Student: The target is a (2Fe-2S)-binding protein from Actinomycetes.

Target sequence: MAHVLRQVTEDLILIAMGGRRVLAQADCPHRGGRLLFSHVNERTLRISCPLHLSSFDIVDGKVASGPACDPLRIHAVLPEEGELP

Starting antibody Fv, numbered sequentially along each chain: VH: EVQLQESGPSLVKPSQTLSLTCSVTGDSVTAGTSSWIRKFPGNKLEYMGYISSTGRLRYHPSLKSRISITRDTSKNQYYLQLNSVTTEDTATYYCARDLGWYWGQGTSVTVSS VL: DIVLTQSPATLSVTPGDSVSLSCRASQSISFLLHWYQQKSHESPRLLIKYSSILDSGIPSRFSGSGSGTDFTLSINSVETEDFGMYFCQQLYSNPYTFGGGTKLEIK

The two are predicted to dock like this:
Amino acid sequence: MAHVLRQVTEDLILIAMGGRRVLAQADCPHRGGRLLFSHVNERTLRISCPLHLSSFDIVDGKVASGPACDPLRIHAVLPEEGELP
Amino acid sequence: EVQLQESGPSLVKPSQTLSLTCSVTGDSVTAGTSSWIRKFPGNKLEYMGYISSTGRLRYHPSLKSRISITRDTSKNQYYLQLNSVTTEDTATYYCARDLGWYWGQGTSVTVSS
Amino acid sequence: DIVLTQSPATLSVTPGDSVSLSCRASQSISFLLHWYQQKSHESPRLLIKYSSILDSGIPSRFSGSGSGTDFTLSINSVETEDFGMYFCQQLYSNPYTFGGGTKLEIK
């Protein structure tokens, strides 16, 4: 299994795992942890912020667990084959 | 439903400070990026700056010496303060969030004696 | 600052025509470009995200393409509600500059 977390801009992160590639907000909506340094679960398609362990589904951004109240902002779902990074 | 509404004076005298408020409903002001954008006469848009969810500030370099963007999480509002205005600052001012997903209605500000 | 040059400045068409609007960046901005529509007395409306991704609720007659420095907004079979101003915006680096706009008007 392989995954990619890549900082695209200071405001955007690329999350690629489980055959999906998404552009999302780079800072956790719960107090702004840097999602670049997250744990990922490729089986459940979840990303966990390192500060307070808020966990988000990368498909729809919904809070999966932890203290976050606001969903992760998924700015775009990218094509599987990338013109993008 | 996320909604943004600008409020503040429509007329400001030169050398004064322009102060505008963006009221946010349907979303937390800290959940995303909060921006100010203005449209000059003649249809030119200028991205003035933003405050990120973490409070990181980024300003247009030409405005850096006189712009301030702040927020108040208890009121779910964020603010523009532009010091030492001139007639060149006459514009329609918009608040915008999440890199252009949501825009306010816009508020017209005239800087005139 | 990254300069975005939009051309043409004005495009006069008849409803039903297909058109392309150009946005050219002064340096590579990867795919980090948005397209907006703004009608008179309205706020800008996001059409295309990140060069080619249609925003939710935007008609499929709109499409975007390009990367690096050359970007195109295409409108297939222009409808009467499509007339107005179109702006591109780069999201590569602060300040997140806009292009000068293209006015789409009825011939």

Tutor: The structures and binding outcomes here are all predictions, with no measured affinities behind them.

Student: What happens with VH Tyr50→Leu + VL Tyr96→Trp?

Tutor: Predicted affinity is lower than for the starting design. VH Tyr50 in CDR-H2 hydrogen-bonds to target Glu10 and Asp11, and VL Tyr96 in CDR-L3 also bonds to Asp11. Leucine makes no lasting contact, while tryptophan only rests against Asp11. This acidic loop probably prefers hydroxyl groups that can donate hydrogen bonds to it.

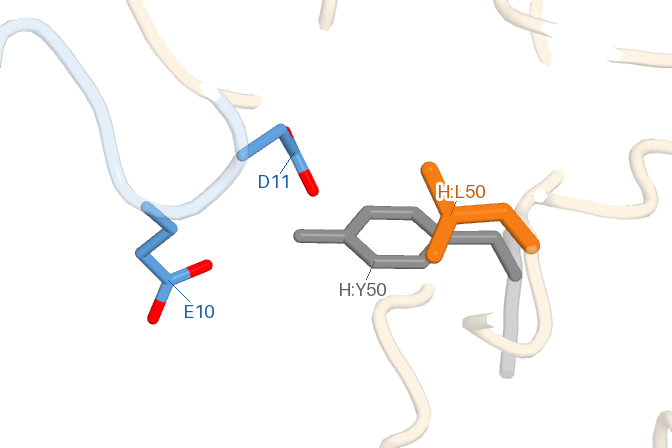
VH Tyr50→Leu beside target Glu10 and Asp11, with the old side chain gray, the new one orange and target residues blue. Dashes in these pictures mark polar contacts in a single prediction; the discussion ignores those that don't recur across predictions.

Student: And VH Ser28→Met + VL Lys49→Gly?

Tutor: This variant is less likely to bind, by the model. VH Ser28 in CDR-H1 gives up its hydrogen bond to target Asp70, and the framework residue VL Lys49 gives up one to the backbone of target His75. Neither replacement offers a steady contact in return.

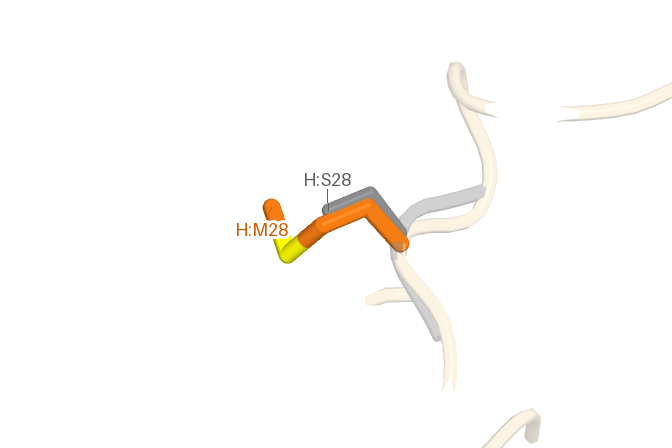
VH Ser28→Met, with the old binder laid onto the new pose.

Student: What about VH Arg58→Ile + VL Leu32→Asp?

Tutor: The pair is predicted to be strongly deleterious. The model cannot place this variant reliably, so any explanation is an inference. It removes the arginine that pairs with target Glu10 and puts a charge where VL Leu32 lay against the hydrophobic target Val8.

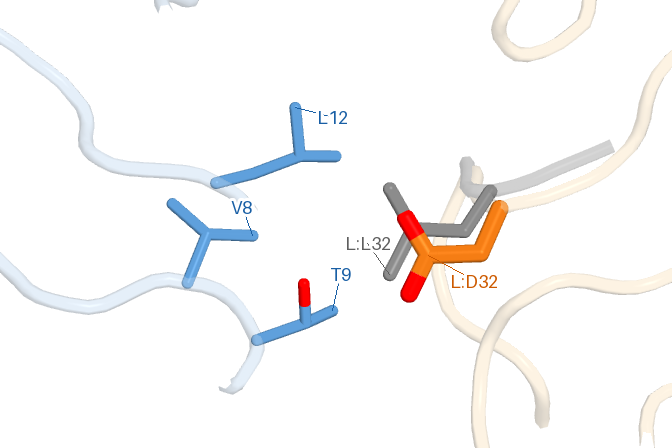
VL Leu32→Asp near target Val8, Thr9 and Leu12, with the variant laid onto the earlier design's pose.

Student: How does VH Tyr50→His + VH Arg58→Lys fare?

Tutor: Its predicted affinity is lower. Lysine forms salt bridges with target Glu10 and Asp11, but histidine only grazes Asp11. Keeping a positive charge nearby apparently does not make up for the tyrosine's hydrogen bonds and packing.

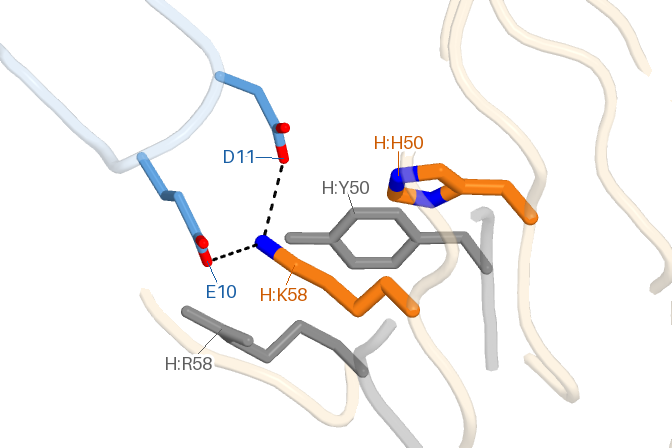
VH Tyr50→His + VH Arg58→Lys beside target Glu10 and Asp11.

Student: And VH Tyr50→Thr + VL Tyr50→Asp?

Tutor: By the model, it is far less likely to bind, and no dependable pose emerges. VL Tyr50 in CDR-L2 normally covers target Leu12, Leu23, His75 and Ala76. Aspartate seems a poor match for that largely nonpolar patch, though the VH tyrosine is lost too.

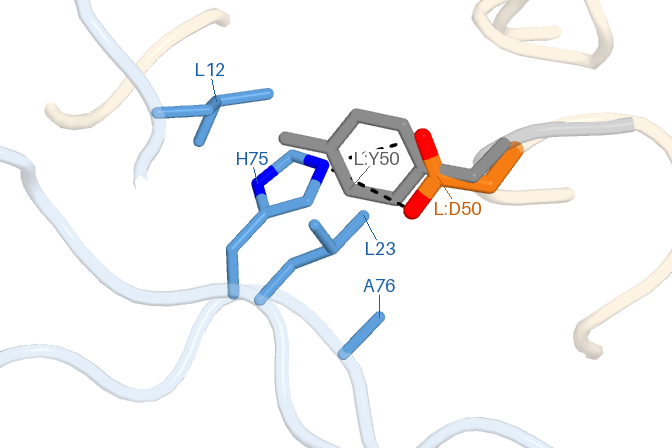
VL Tyr50→Asp with target Leu12, Leu23, His75 and Ala76.

Student: What does VH Tyr50→Gln + VL Lys49→Phe do?

Tutor: Predicted affinity is much lower. The pose is too uncertain to read new contacts. Phenylalanine cannot reproduce the lysine's hydrogen bond to the target His75 backbone, and glutamine may not hold the acidic loop as the tyrosine does.

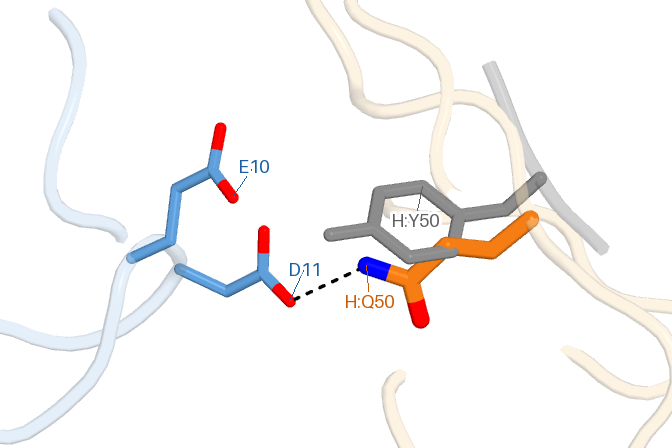
VH Tyr50→Gln beside target Glu10 and Asp11.

Student: What about VH Ser28→Arg + VH Ala31→Leu?

Tutor: That is predicted to be neutral, so the starting design remains the incumbent. Arginine swaps a hydrogen bond with target Asp70 for a salt bridge. Leucine lies against target Asp70 and Arg73 but lacks alanine's backbone bond to Gln25. The gains and losses may cancel.

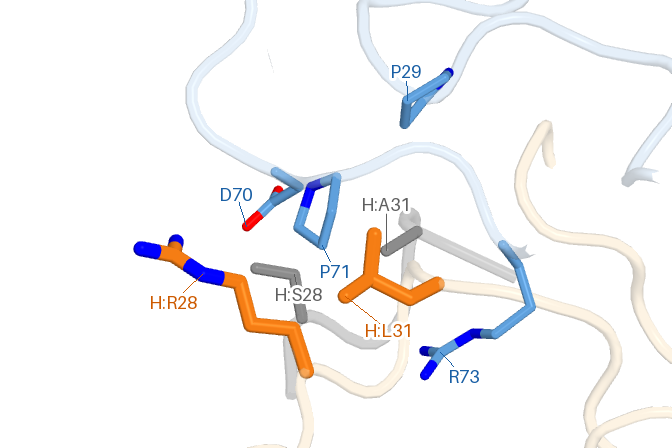
VH Ser28→Arg + VH Ala31→Leu near target Pro29, Asp70, Pro71 and Arg73.

Student: And VH Tyr50→Thr + VL Tyr50→Leu?

Tutor: It is predicted to be strongly deleterious, with no trustworthy pose. Keeping VL position 50 hydrophobic does not rescue a variant carrying VH Thr50. Every variant lacking VH Tyr50 has fallen behind, which suggests that residue matters, although it is never changed alone.

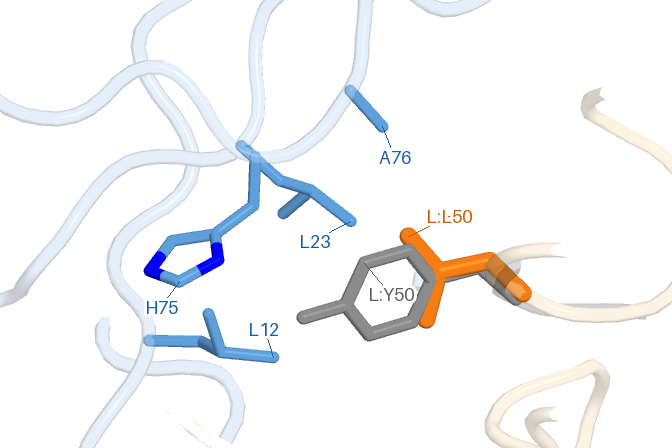
VL Tyr50→Leu with target Leu12, Leu23, His75 and Ala76.

Student: How about VH Ser52→Arg + VL Tyr50→Phe?

Tutor: Predicted affinity is higher, and this becomes the incumbent. The CDR-H2 serine hardly reaches target Asp27, whereas arginine forms salt bridges with Asp11 and Asp27 and bonds to the Glu10 backbone. VH Arg56 loses those same contacts, so the new arginine may simply be better placed for the job. Phenylalanine keeps the tyrosine's packing without its hydrogen bond to target His75. Either change could contribute.

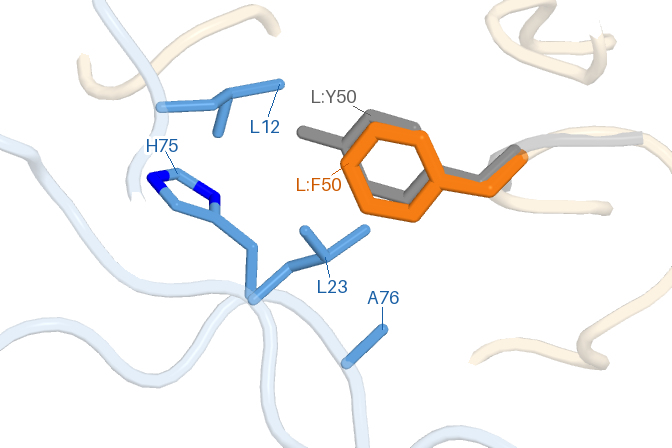
VL Tyr50→Phe with target Leu12, Leu23, His75 and Ala76.

Student: From there, what does VH Leu99→Phe + VL Phe50→Gln do?

Tutor: Predicted affinity is about the same, and the incumbent stays. In CDR-H3, phenylalanine keeps leucine's contacts with target Asp11 and His75 but loses Leu12. Of the patch under the VL ring, glutamine retains only target Leu23. New polar contacts elsewhere, including VH Arg52 with target Glu10, may compensate.

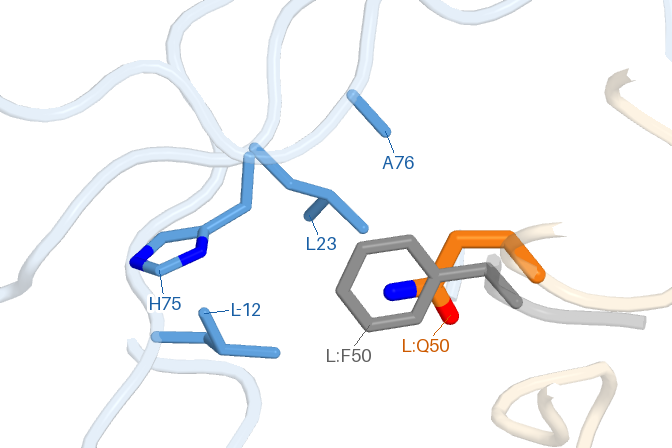
VL Phe50→Gln with target Leu12, Leu23, His75 and Ala76.

Student: And VH Ser53→Glu + VH Arg58→Ser?

Tutor: The pair is predicted to be neutral and is not kept. Glutamate trades serine's hydrogen bond to target Asp27 for one to Gln25, while sitting near the like charges of Asp11 and Asp27. VH position 58 loses its salt bridge to target Glu10, but VH Arg52 gains one, perhaps covering the loss.

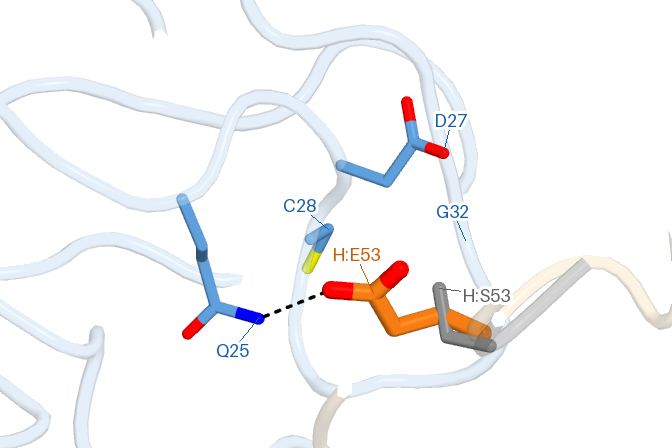
VH Ser53→Glu near target Gln25, Asp27, Cys28 and Gly32.

Student: What about VH Trp101→Met + VL Ser51→Met?

Tutor: This variant is more likely to bind, by the model, and both changes carry forward. The local contacts do not explain why. Tryptophan rested on target Ile74 and His75, while its replacement only brushes His75. VL Met51 just reaches target Glu83 and Leu84, where serine had no stable contact. Elsewhere, contacts shift both ways, with VH Thr30 gaining a bond to target Asp70 and VH Ala31 losing one to Gln25.

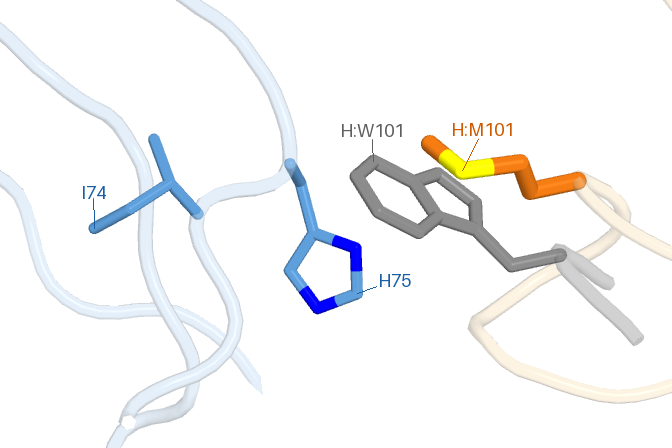
VH Trp101→Met beside target Ile74 and His75.

Student: How does VH Gly32→Tyr + VH Thr33→Ser fare?

Tutor: It is predicted to be beneficial and becomes the incumbent. Glycine scarcely meets target Arg73, but tyrosine lies against Gln25 and Arg73 and hydrogen-bonds to the Pro71 backbone. Neither residue at VH position 33 holds a contact. Filling space beside CDR-H1 with a ring is therefore the likelier cause, though no variant separates the two changes.

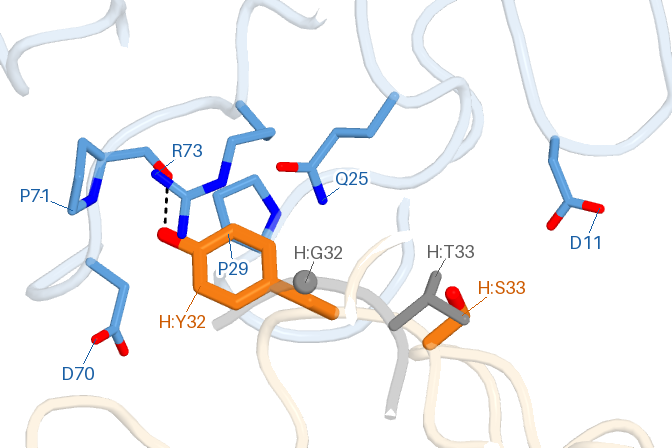
VH Gly32→Tyr + VH Thr33→Ser amid target residues including Gln25, Pro71 and Arg73.

Student: And VH Ala31→Tyr + VH Asp98→Ser?

Tutor: Predicted affinity is much lower. VH Asp98 in CDR-H3 packs against target Arg73 and pairs with its charge, whereas serine offers only a hydrogen bond. The new tyrosine touches target Asp70 and Pro71 but lacks alanine's backbone bond to Gln25. VH Ser28 and Tyr32 also lose hydrogen bonds, suggesting that CDR-H1 is displaced.

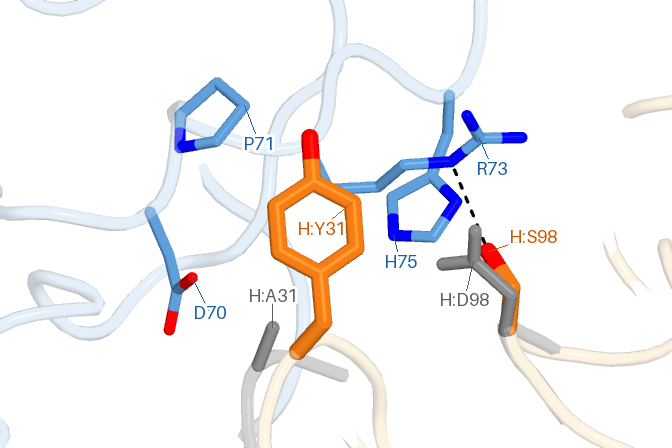
VH Ala31→Tyr + VH Asp98→Ser near target Asp70, Pro71, Arg73 and His75, with the old binder laid onto the new pose.

Student: What does VH Ser28→Lys + VL Leu32→Pro do?

Tutor: The model makes it less likely to bind. Lysine replaces the hydrogen bonds to target Asp70 with a salt bridge, while neighboring VH Asp27 loses its bridge to target Arg73. Proline in CDR-L1 contacts target Leu12 instead of Val8. Since arginine at VH position 28 was tolerated in an earlier pair, positive charge alone is an unlikely explanation.

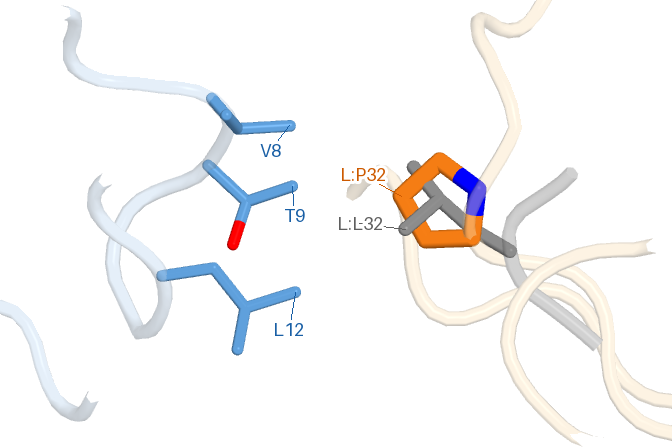
VL Leu32→Pro near target Val8, Thr9 and Leu12.

Student: How about VH Ala31→Thr + VH Arg52→Tyr?

Tutor: These changes are predicted to be deleterious. Tyrosine sits against target Asp11 and Asp27 but cannot replace arginine's salt bridges to them and to Glu10. Threonine bonds to target Arg73 in place of alanine's contacts with Gln25, Pro29 and Asp70. Lost charge pairing and a shifted CDR-H1 may both matter.

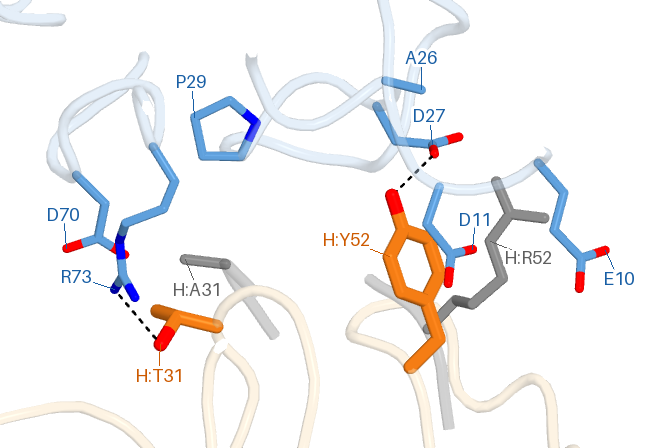
VH Ala31→Thr + VH Arg52→Tyr amid target residues including Glu10, Asp11, Asp27 and Arg73.

Student: And VH Ala31→Glu + VL Ile53→Met?

Tutor: It is far less likely to bind, by the model. Glutamate brings a negative charge close to target Asp70, and VH Ser28 loses its bonds to that residue. Methionine contacts target Ala76 and Leu78, whereas isoleucine met Leu84. Repulsion is a plausible cause, but the VL change cannot be excluded.

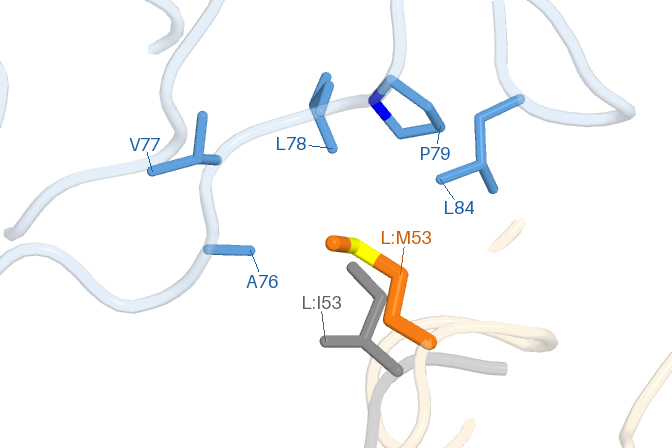
VL Ile53→Met near target Ala76, Val77, Leu78, Pro79 and Leu84.

Student: What about VH Arg58→Thr + VH Leu99→Pro?

Tutor: Predicted affinity is lower, so the incumbent stands. Threonine loses the salt bridge to target Glu10, and proline abandons leucine's packing against Asp11, Leu12 and His75. Serine at VH position 58 was tolerated in another pair, so suspicion falls more on proline, which may also constrain CDR-H3.

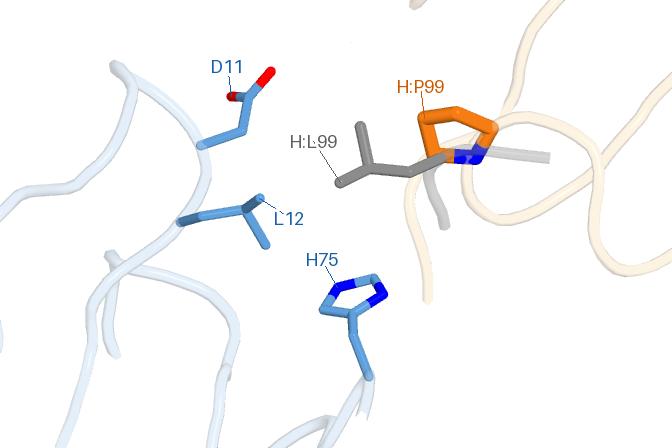
VH Leu99→Pro beside target Asp11, Leu12 and His75.

Student: Which design is best overall?

Tutor: It is the one carrying VH Gly32→Tyr + VH Thr33→Ser + VH Ser52→Arg + VH Trp101→Met + VL Tyr50→Phe + VL Ser51→Met. Its predicted affinity is much higher than the starting design's, and its interface is modelled with confidence.

Final sequence: VH: EVQLQESGPSLVKPSQTLSLTCSVTGDSVTAYSSSWIRKFPGNKLEYMGYIRSTGRLRYHPSLKSRISITRDTSKNQYYLQLNSVTTEDTATYYCARDLGMYWGQGTSVTVSS VL: DIVLTQSPATLSVTPGDSVSLSCRASQSISFLLHWYQQKSHESPRLLIKFMSILDSGIPSRFSGSGSGTDFTLSINSVETEDFGMYFCQQLYSNPYTFGGGTKLEIK

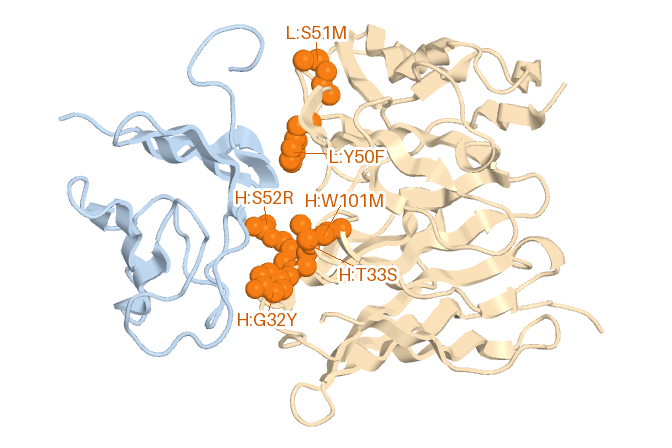
The whole final complex, with the target pale blue, the binder pale orange and side chains that differ from the start as orange spheres.

Student: So what does this target want from a binder?

Tutor: The predictions favor hydrogen-bond donors and positive charge facing target Glu10, Asp11 and Asp27, supplied by VH Tyr50, VH Arg52 and VL Tyr96. Around target Gln25, Asp70 and Arg73, they favor a small VH Ala31, a hydrogen-bonding ring at VH Tyr32, and acidic VH Asp27 and Asp98 to pair with Arg73. Hydrophobic VH Leu99, VL Leu32 and VL Phe50 cover target Val8, Leu12, Leu23 and His75, although one neutral variant does without the VL ring.

They argue against replacing VH Tyr50, Arg52 or Asp98, placing acids beside target Asp70 or the nonpolar patch, and putting proline at VH position 99 or VL position 32. Because the changes all come in pairs, each preference for a single position remains an inference.